Client: How does a small helical binder grip a surface where greasy leucine, isoleucine and phenylalanine side chains lie among charged and polar ones? My target is an HPt domain-containing protein from Abyssibacter profundi.

The target sequence is: MTKLRSSRFAWPVCRQQLGGADNSVLPLESNVLRRLATDIGEEGLQQALALFHEELSQVADELTPVALDSARLAKQAHVIKSSSATFGATLLRELAADIESRAQSGEPVPVADLQRLQAVLVDTMAAVTAELDAGGR

The starting minibinder is: SPLLEALADFARDGDDPRSARTYRTLAQNRLPNVRRELEAAGGDDEELEEMIEILEEIIEKAEEIIENN

Backbone model:
């Protein structure tokens, strides 16, 4: 049985690439979503986006100004990081990766960083809803 | 490919039922397209055959996680 060879990929560094995209605080990269639609179909993308939204909503409900313990925070950040990469939520992925790294090393994660994560989660959920609305039409 | 990277990450250390539902859905929707590509290639494409096996494996792992949680 052949496993995926993801451990041999250079980890893609998310960079600001297209003019205007990062300046407009674009929570989802359109090219990633278009490629997903090619891979799994428009109905499949709709189903996957709905699950992504549910996942983000549950994480957002668990994040409070009173921080989770480090192990739980690291696990939540890891889940968001992976899902964000899948759907092209680049800012969310980068922030989650940073928080995961801090939580795993036992460093305190400042409340301001948790608040920023919460804000980006909300923005990303709104973008997912907009994509679902556009596709559902 | 972001989808391939996400599936590999899930295969390596996925254990969250929320993510498992997402990756099951991604794999389930990708699988018919890969099967059609293999048929179009005459049924003899090692890379496509390997992809089908990986997708089926992801679905099985995801269902096990969901069932146990």
């Amino acid at each position: 049985m052949t496993k995926l060879r993801s451990s041999r990929f250079a980890w893609p560094v998310c960079r600001q690439q297209l003019g205007g995209a990062d300046n407009s605080v674009l929570p989802l990269e359109s090219n990633v979503l278009r490629r997903l639609a090619t891979d799994i179909g428009e109905e499949g993308l709709q189903q996957a986006l709905a699950l992504f939204h549910e996942e983000l909503s549950q994480v957002a409900d668990e994040l409070t100004p009173v921080a989770l313990d480090s192990a739980r925070l690291a696990k939540q950040a890891h889940v968001i990081k992976s899902s964000s990469a899948t759907f092209g939520a680049t800012l969310l992925r980068e922030l989650a990766a940073d928080i995961e790294s801090r939580a795993q090393s036992g460093e305190p994660v400042p409340v301001a960083d948790l608040q920023r994560l919460q804000a980006v989660l909300v923005d990303t959920m709104a973008a997912v809803t907009a994509e679902l609305d556009a596709g559902g039409r | 490919s972001p989808l391939l990277e996400a599936l590999a990450d899930f295969a390596r250390d996925g254990d969250d039922p929320r993510s498992a539902r997402t990756y099951r859905t991604l794999a389930q929707n990708r699988l018919p397209n890969v099967r059609r590509e293999l048929e179009a290639a005459g049924g003899d494409d090692e890379e496509l055959e390997e992809m089908i096996e990986i997708l089926e494996e992801i679905i099985e792992k995801a269902e096990e996680i969901i069932e146990n949680n």

Consultant: It has to cover nonpolar surface without stranding polar groups away from water or a partner. Every structure and binding effect discussed here is computed, and none is measured. Each variant is compared with the best design so far.

Client: What does Arg21→Phe + Asn29→Asp do to the binder?

Consultant: Predicted binding is sharply reduced, so the starting design stays. Both positions are in the binder's second helix. Arg21 originally lies against target Leu51, while Asn29 covers target Ile40 and Gly44 and hydrogen-bonds to Gln47. The variant has no reliable pose. Aspartate would put a charge against nonpolar surface, but either substitution could be responsible.

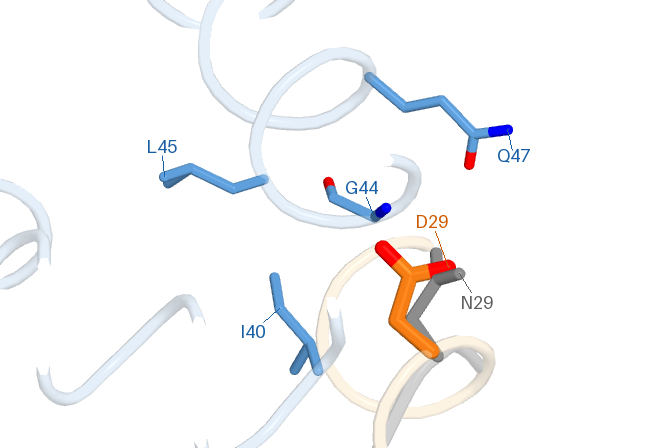
Asn29→Asp laid onto the earlier pose near target Ile40, Gly44, Leu45 and Gln47, with the old side chain gray, the new one orange and target residues blue. In every panel, a dashed line is a polar contact in that particular model; the text goes by what most predictions agree on, which may be fewer bonds.

Client: And Arg21→Phe + Tyr23→Trp?

Consultant: This pair is predicted to be strongly deleterious, with no dependable placement on the target. Tyr23, also in the second helix, hydrogen-bonds to target Thr86; tryptophan lacks its hydroxyl and needs more room. Phe21 is common to both variants, which makes it suspect without isolating it.

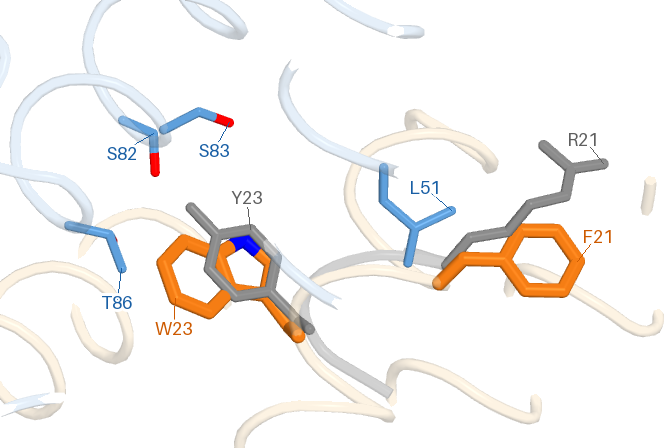
Tyr23→Trp and Arg21→Phe with target Leu51, Ser82, Ser83 and Thr86.

Client: What about Asp15→Phe + Leu26→Lys?

Consultant: They are predicted to diminish binding greatly, and the pose becomes uncertain. Asp15, in a binder loop, forms a salt bridge with target Lys75 that phenylalanine cannot make. Leu26, in the second helix, rests on target Ala48, where lysine's charge may be poorly accommodated.

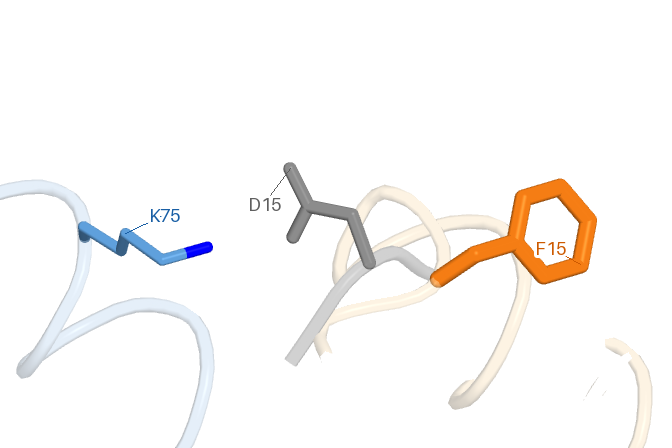
Asp15→Phe laid onto the earlier pose beside target Lys75.

Client: How does Asp13→Ser + Thr25→Val fare?

Consultant: Predicted binding is essentially unchanged, and neither is kept. Loop residue Asp13 only grazes target His78, and serine finds no lasting partner. In the second helix, valine swaps threonine's hydroxyl for a methyl, retaining target Gln47 and Leu51 and adding Ala48. That gain may be offset elsewhere, as binder Ala6 leaves target Thr86 and binder Ser19 loses its hydrogen bond to target Glu55.

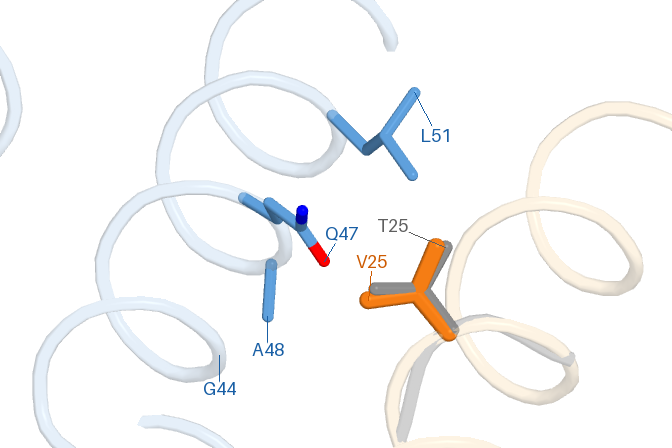
Thr25→Val with target Gly44, Gln47, Ala48 and Leu51.

Client: And Thr25→Val + Asn33→Ile?

Consultant: Predicted binding is improved, and both carry forward. Val25 makes the same contacts as before, with the same losses elsewhere. Further along that helix, position 33 trades a hydrogen bond to the backbone of target Asp39 for nonpolar packing on Ile40. That suggests Ile33 makes the difference, although this variant also differs from the previous one in retaining Asp13.

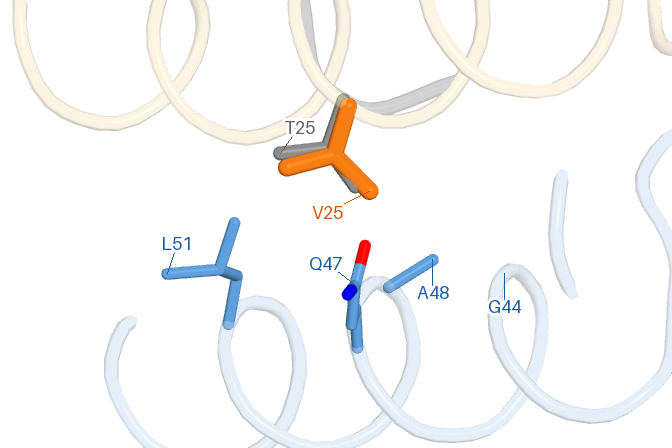
Thr25→Val among target Gly44, Gln47, Ala48 and Leu51.

Client: What happens with Asp9→Ala + Asn29→Asp?

Consultant: The variant is far inferior by the score and has no credible pose. Alanine cannot make the hydrogen bond from Asp9, in the first helix, to target Ser82. Asp29 again replaces a neutral amide with a charge beside target Ile40, and cannot donate a hydrogen bond to Gln47. Its recurrence is suggestive, but it is paired both times.

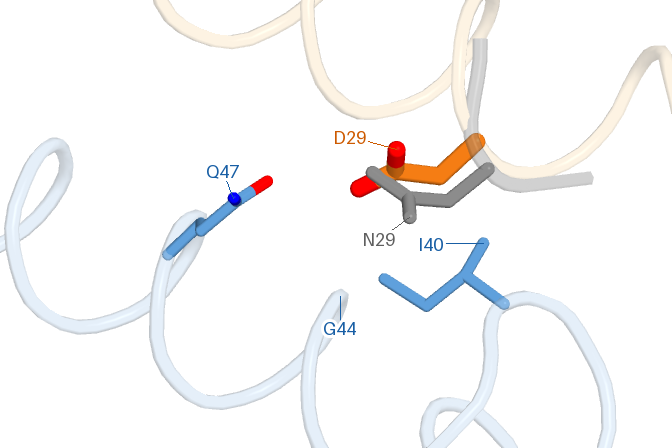
Asn29→Asp with target Ile40, Gly44 and Gln47.

Client: How about Pro2→Met + Asp15→Gln?

Consultant: The pair is predicted to be neutral and is not adopted. At the start of the first helix, Pro2 just brushes target Ala85, whereas methionine settles on Val32. Asp15 by now hardly reaches target Lys75, and glutamine makes no persistent contact. I infer that the original salt bridge is dispensable in this design.

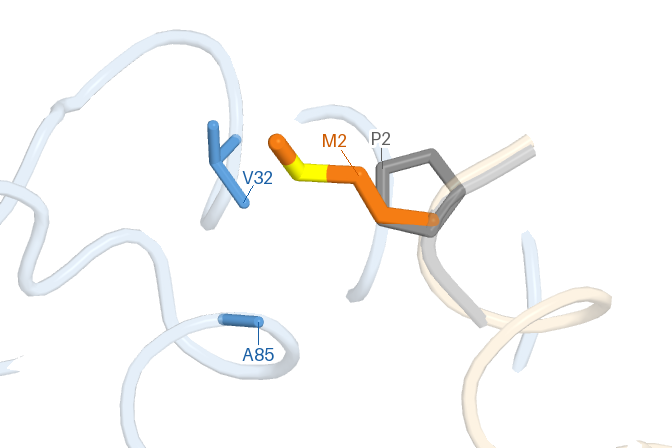
Pro2→Met with target Val32 and Ala85.

Client: What comes of Leu3→Ala + Leu26→Asn?

Consultant: Predicted binding is heavily reduced, and no convincing complex emerges. Leu3, in the first helix, lies on target Leu36 and Asp39, and Leu26 on target Ala48. Shrinking one leucine and making the other polar probably strips nonpolar cover from both helices at once.

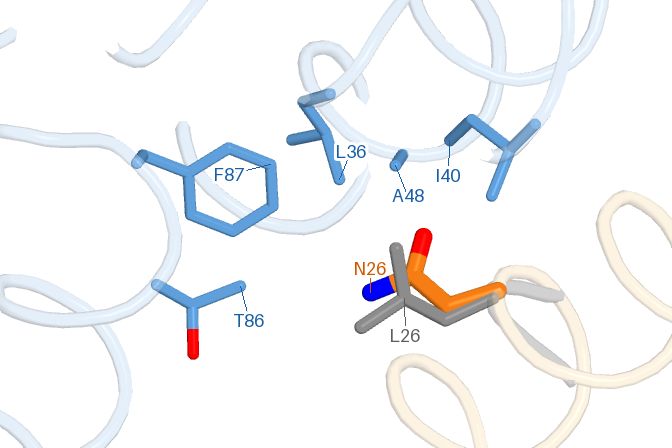
Leu26→Asn laid onto the earlier pose near target Leu36, Ile40, Ala48, Thr86 and Phe87.

Client: And Leu26→Met + Pro32→Ala?

Consultant: These are predicted to boost binding, and both join the best design so far. Where leucine rests on target Ala48, the longer, flexible methionine also reaches Ile40 and Thr86. Binder Ala6 regains target Thr86, while binder Val25 loses target Ala48. Position 32 has no consistent contact either way, but removing a proline may steady the second helix, so the credit cannot be assigned.

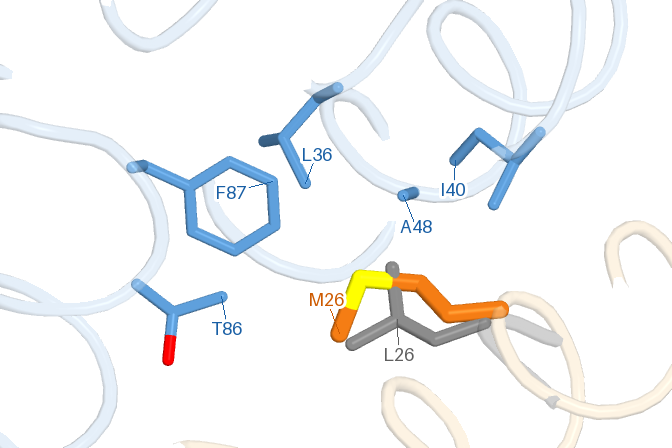
Leu26→Met with target Leu36, Ile40, Ala48, Thr86 and Phe87.

Client: What does Thr22→Pro + Asn29→Leu give?

Consultant: The predicted effect is severely deleterious, leaving no trustworthy pose. Thr22 sits against target Phe87, and proline there could distort the second helix. Leucine at 29 might suit target Ile40, but it cannot reproduce asparagine's hydrogen bond to Gln47.

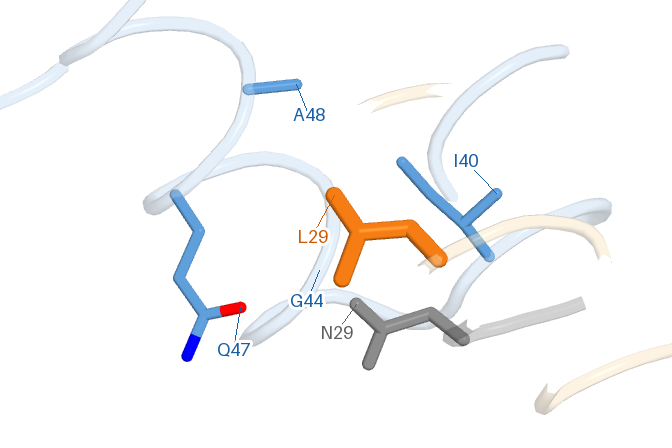
Asn29→Leu with target Ile40, Gly44, Gln47 and Ala48.

Client: What about Pro2→Arg + Met26→Arg?

Consultant: Predicted binding is much reduced, and the binder's position is unresolved. Pro2 lightly touches target Arg35, which could repel another arginine. Arg26 would bring bulk and charge to methionine's place against target Ile40, Ala48 and Thr86. Together with the lysine and asparagine variants, this suggests that 26 should stay nonpolar, though each includes another substitution.

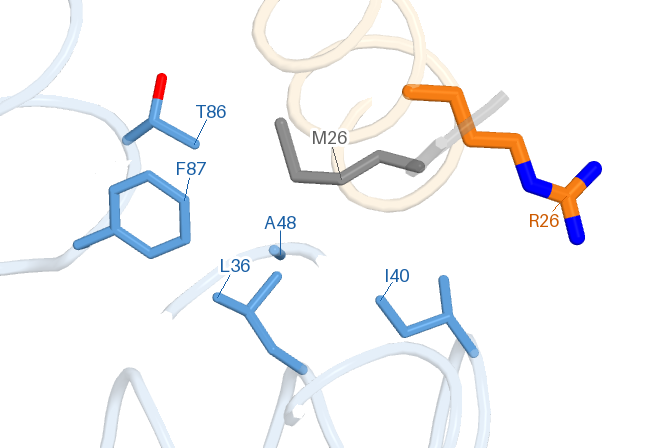
Met26→Arg with target Leu36, Ile40, Ala48, Thr86 and Phe87.

Client: How does Arg18→Tyr + Ser19→Lys compare?

Consultant: It is inferior by the score. Early in the second helix, Arg18 touches target Gln58, forms a salt bridge with Glu62 and hydrogen-bonds to Gln76. Tyrosine keeps only Gln58, adding a hydrogen bond there. Ser19 skims target Glu55 and Ser83, while lysine lies on Val79 and hydrogen-bonds to Ser82. Binder Pro2 and Thr22 gain contacts too, so arginine's lost polar partners may outweigh several additions.

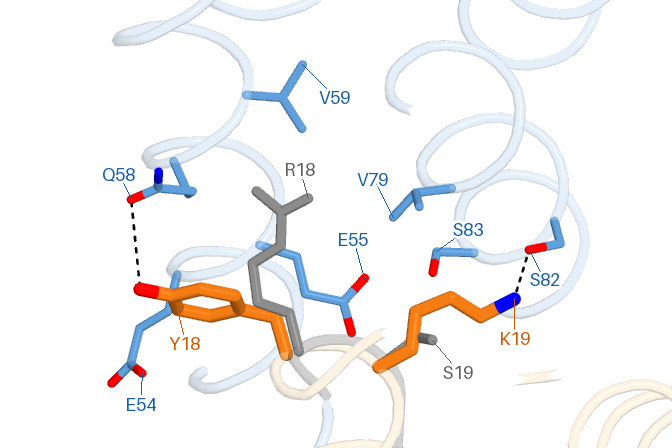
Arg18→Tyr and Ser19→Lys with target Glu54, Glu55, Gln58, Val59, Val79, Ser82 and Ser83.

Client: And Asp9→Asn + Tyr23→Ser?

Consultant: The combination is predicted to be beneficial, and both are kept. Asp9 no longer has a regular partner, nor does asparagine, and Ser23 gives up tyrosine's hydrogen bond to target Thr86. These contacts do not explain the gain. The binder may seat differently: its Ser1 now hydrogen-bonds to target Asp39 and its Pro2 meets target Arg35 and Leu36, although its Arg18 loses target Gln58 and Glu62.

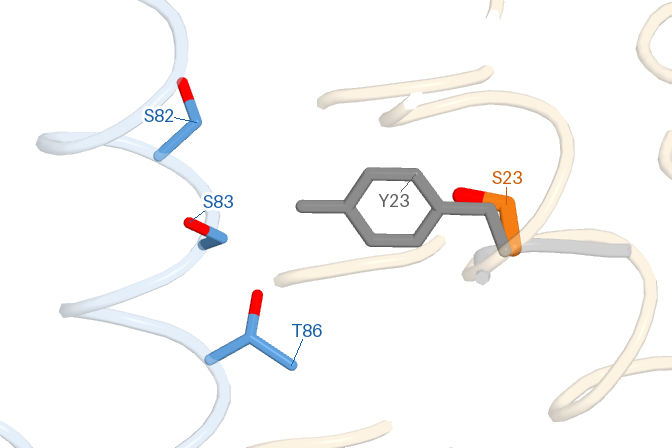
Tyr23→Ser with target Ser82, Ser83 and Thr86.

Client: What is the effect of Asp16→Glu + Arg18→Leu?

Consultant: They are predicted to diminish binding substantially. Loop residue Asp16 pairs with target Lys75 and touches Val79; the longer glutamate keeps only Val79. Arg18 lies along target Glu55 and Val79 and hydrogen-bonds to Gln76, whereas leucine retains only Glu55. The pose shifts, with binder Met26 gaining target Leu36 and Phe87 and binder Ser1 losing target Asp39. The two lost polar links plausibly help hold the binder in register.

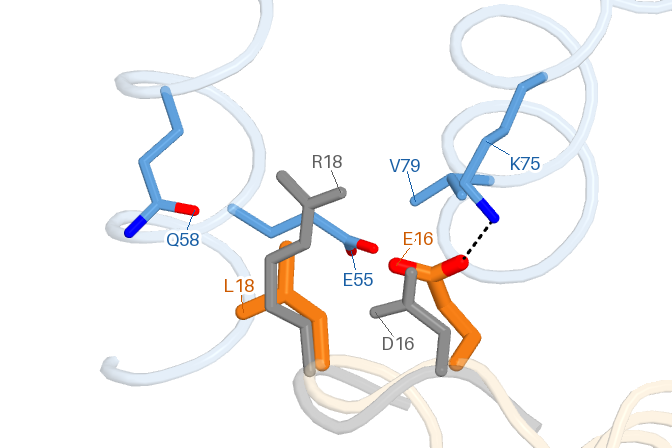
Arg18→Leu and Asp16→Glu, with the old binder laid onto the new pose, near target Glu55, Gln58, Lys75 and Val79.

Client: What about Leu3→Glu + Asn29→Val?

Consultant: This variant is markedly inferior by the score and lacks a well-defined pose. Leu3 now contacts target Asp39 and Ile40, so glutamate would face both a like charge and a greasy side chain. Valine at 29 cannot hydrogen-bond to target Gln47, and its branching may fit poorly over Gly44.

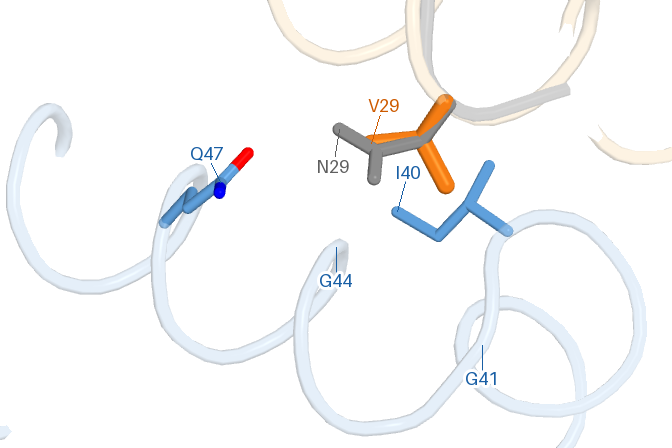
Asn29→Val laid onto the earlier pose near target Ile40, Gly41, Gly44 and Gln47.

Client: And Ser1→Lys + Ala6→Arg?

Consultant: Predicted binding is reduced, so neither is retained. At the binder's tip, lysine loses serine's hydrogen bond to target Asp39 and only brushes the like-charged Arg35. In the first helix, Arg6 keeps alanine's contact with target Thr86 and adds a hydrogen bond. Binder Met26 gains target Leu36 and Phe87, but binder Asp16 loses target Val79. The added contacts apparently do not compensate.

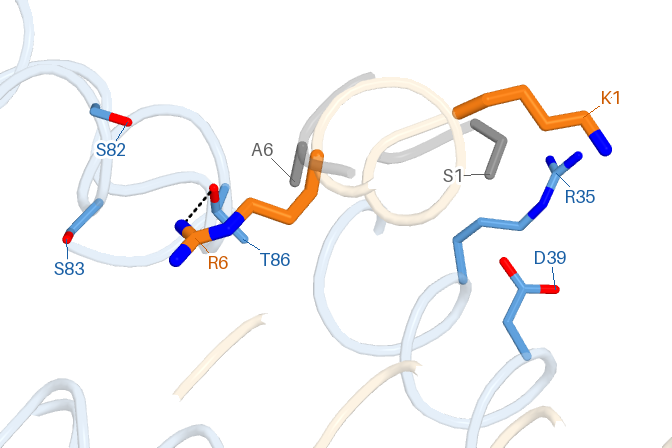
Ala6→Arg and Ser1→Lys with target Arg35, Asp39, Ser82, Ser83 and Thr86.

Client: Which design is best overall?

Consultant: The one carrying Asp9→Asn + Tyr23→Ser + Thr25→Val + Leu26→Met + Pro32→Ala + Asn33→Ile. Its predicted binding is greatly improved over the start, and its interface is modelled with confidence.

Its sequence is: SPLLEALANFARDGDDPRSARTSRVMAQNRLAIVRRELEAAGGDDEELEEMIEILEEIIEKAEEIIENN

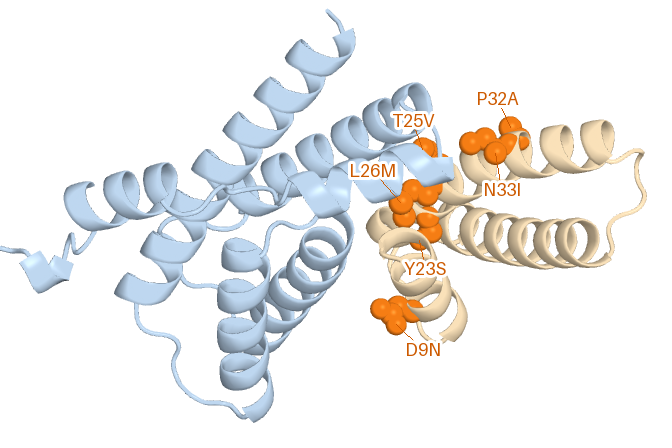
The whole final complex, with the target pale blue, the binder pale orange and side chains that differ from the start as orange spheres.

Client: So what does this target want from a binder?

Consultant: The predictions favor nonpolar cover around target Ile40, supplied by binder Leu3, Ile33 and a flexible Met26 that also reaches target Ala48 and Thr86. Binder Pro2 covers target Val32, Arg35 and Leu36, while modest side chains fill out the interface: Ala6 on target Thr86, Thr22 on target Phe87, and Val25 on target Gln47 and Leu51.

They also favor specific polar partners: binder Asn29 with target Gln47, Asp16 with target Lys75, Arg18 with target Gln76, and Ser1 and Arg30 with target Asp39. Every variant replacing Asn29, whether with a charged or a nonpolar residue, has far weaker predicted binding.

They argue against charge or lost nonpolar bulk at binder positions 3 and 26, an uncharged replacement for Arg18, phenylalanine at 21 and proline at 22. Since all substitutions come in pairs, these preferences are inferences, and extra contacts alone do not guarantee better predicted binding.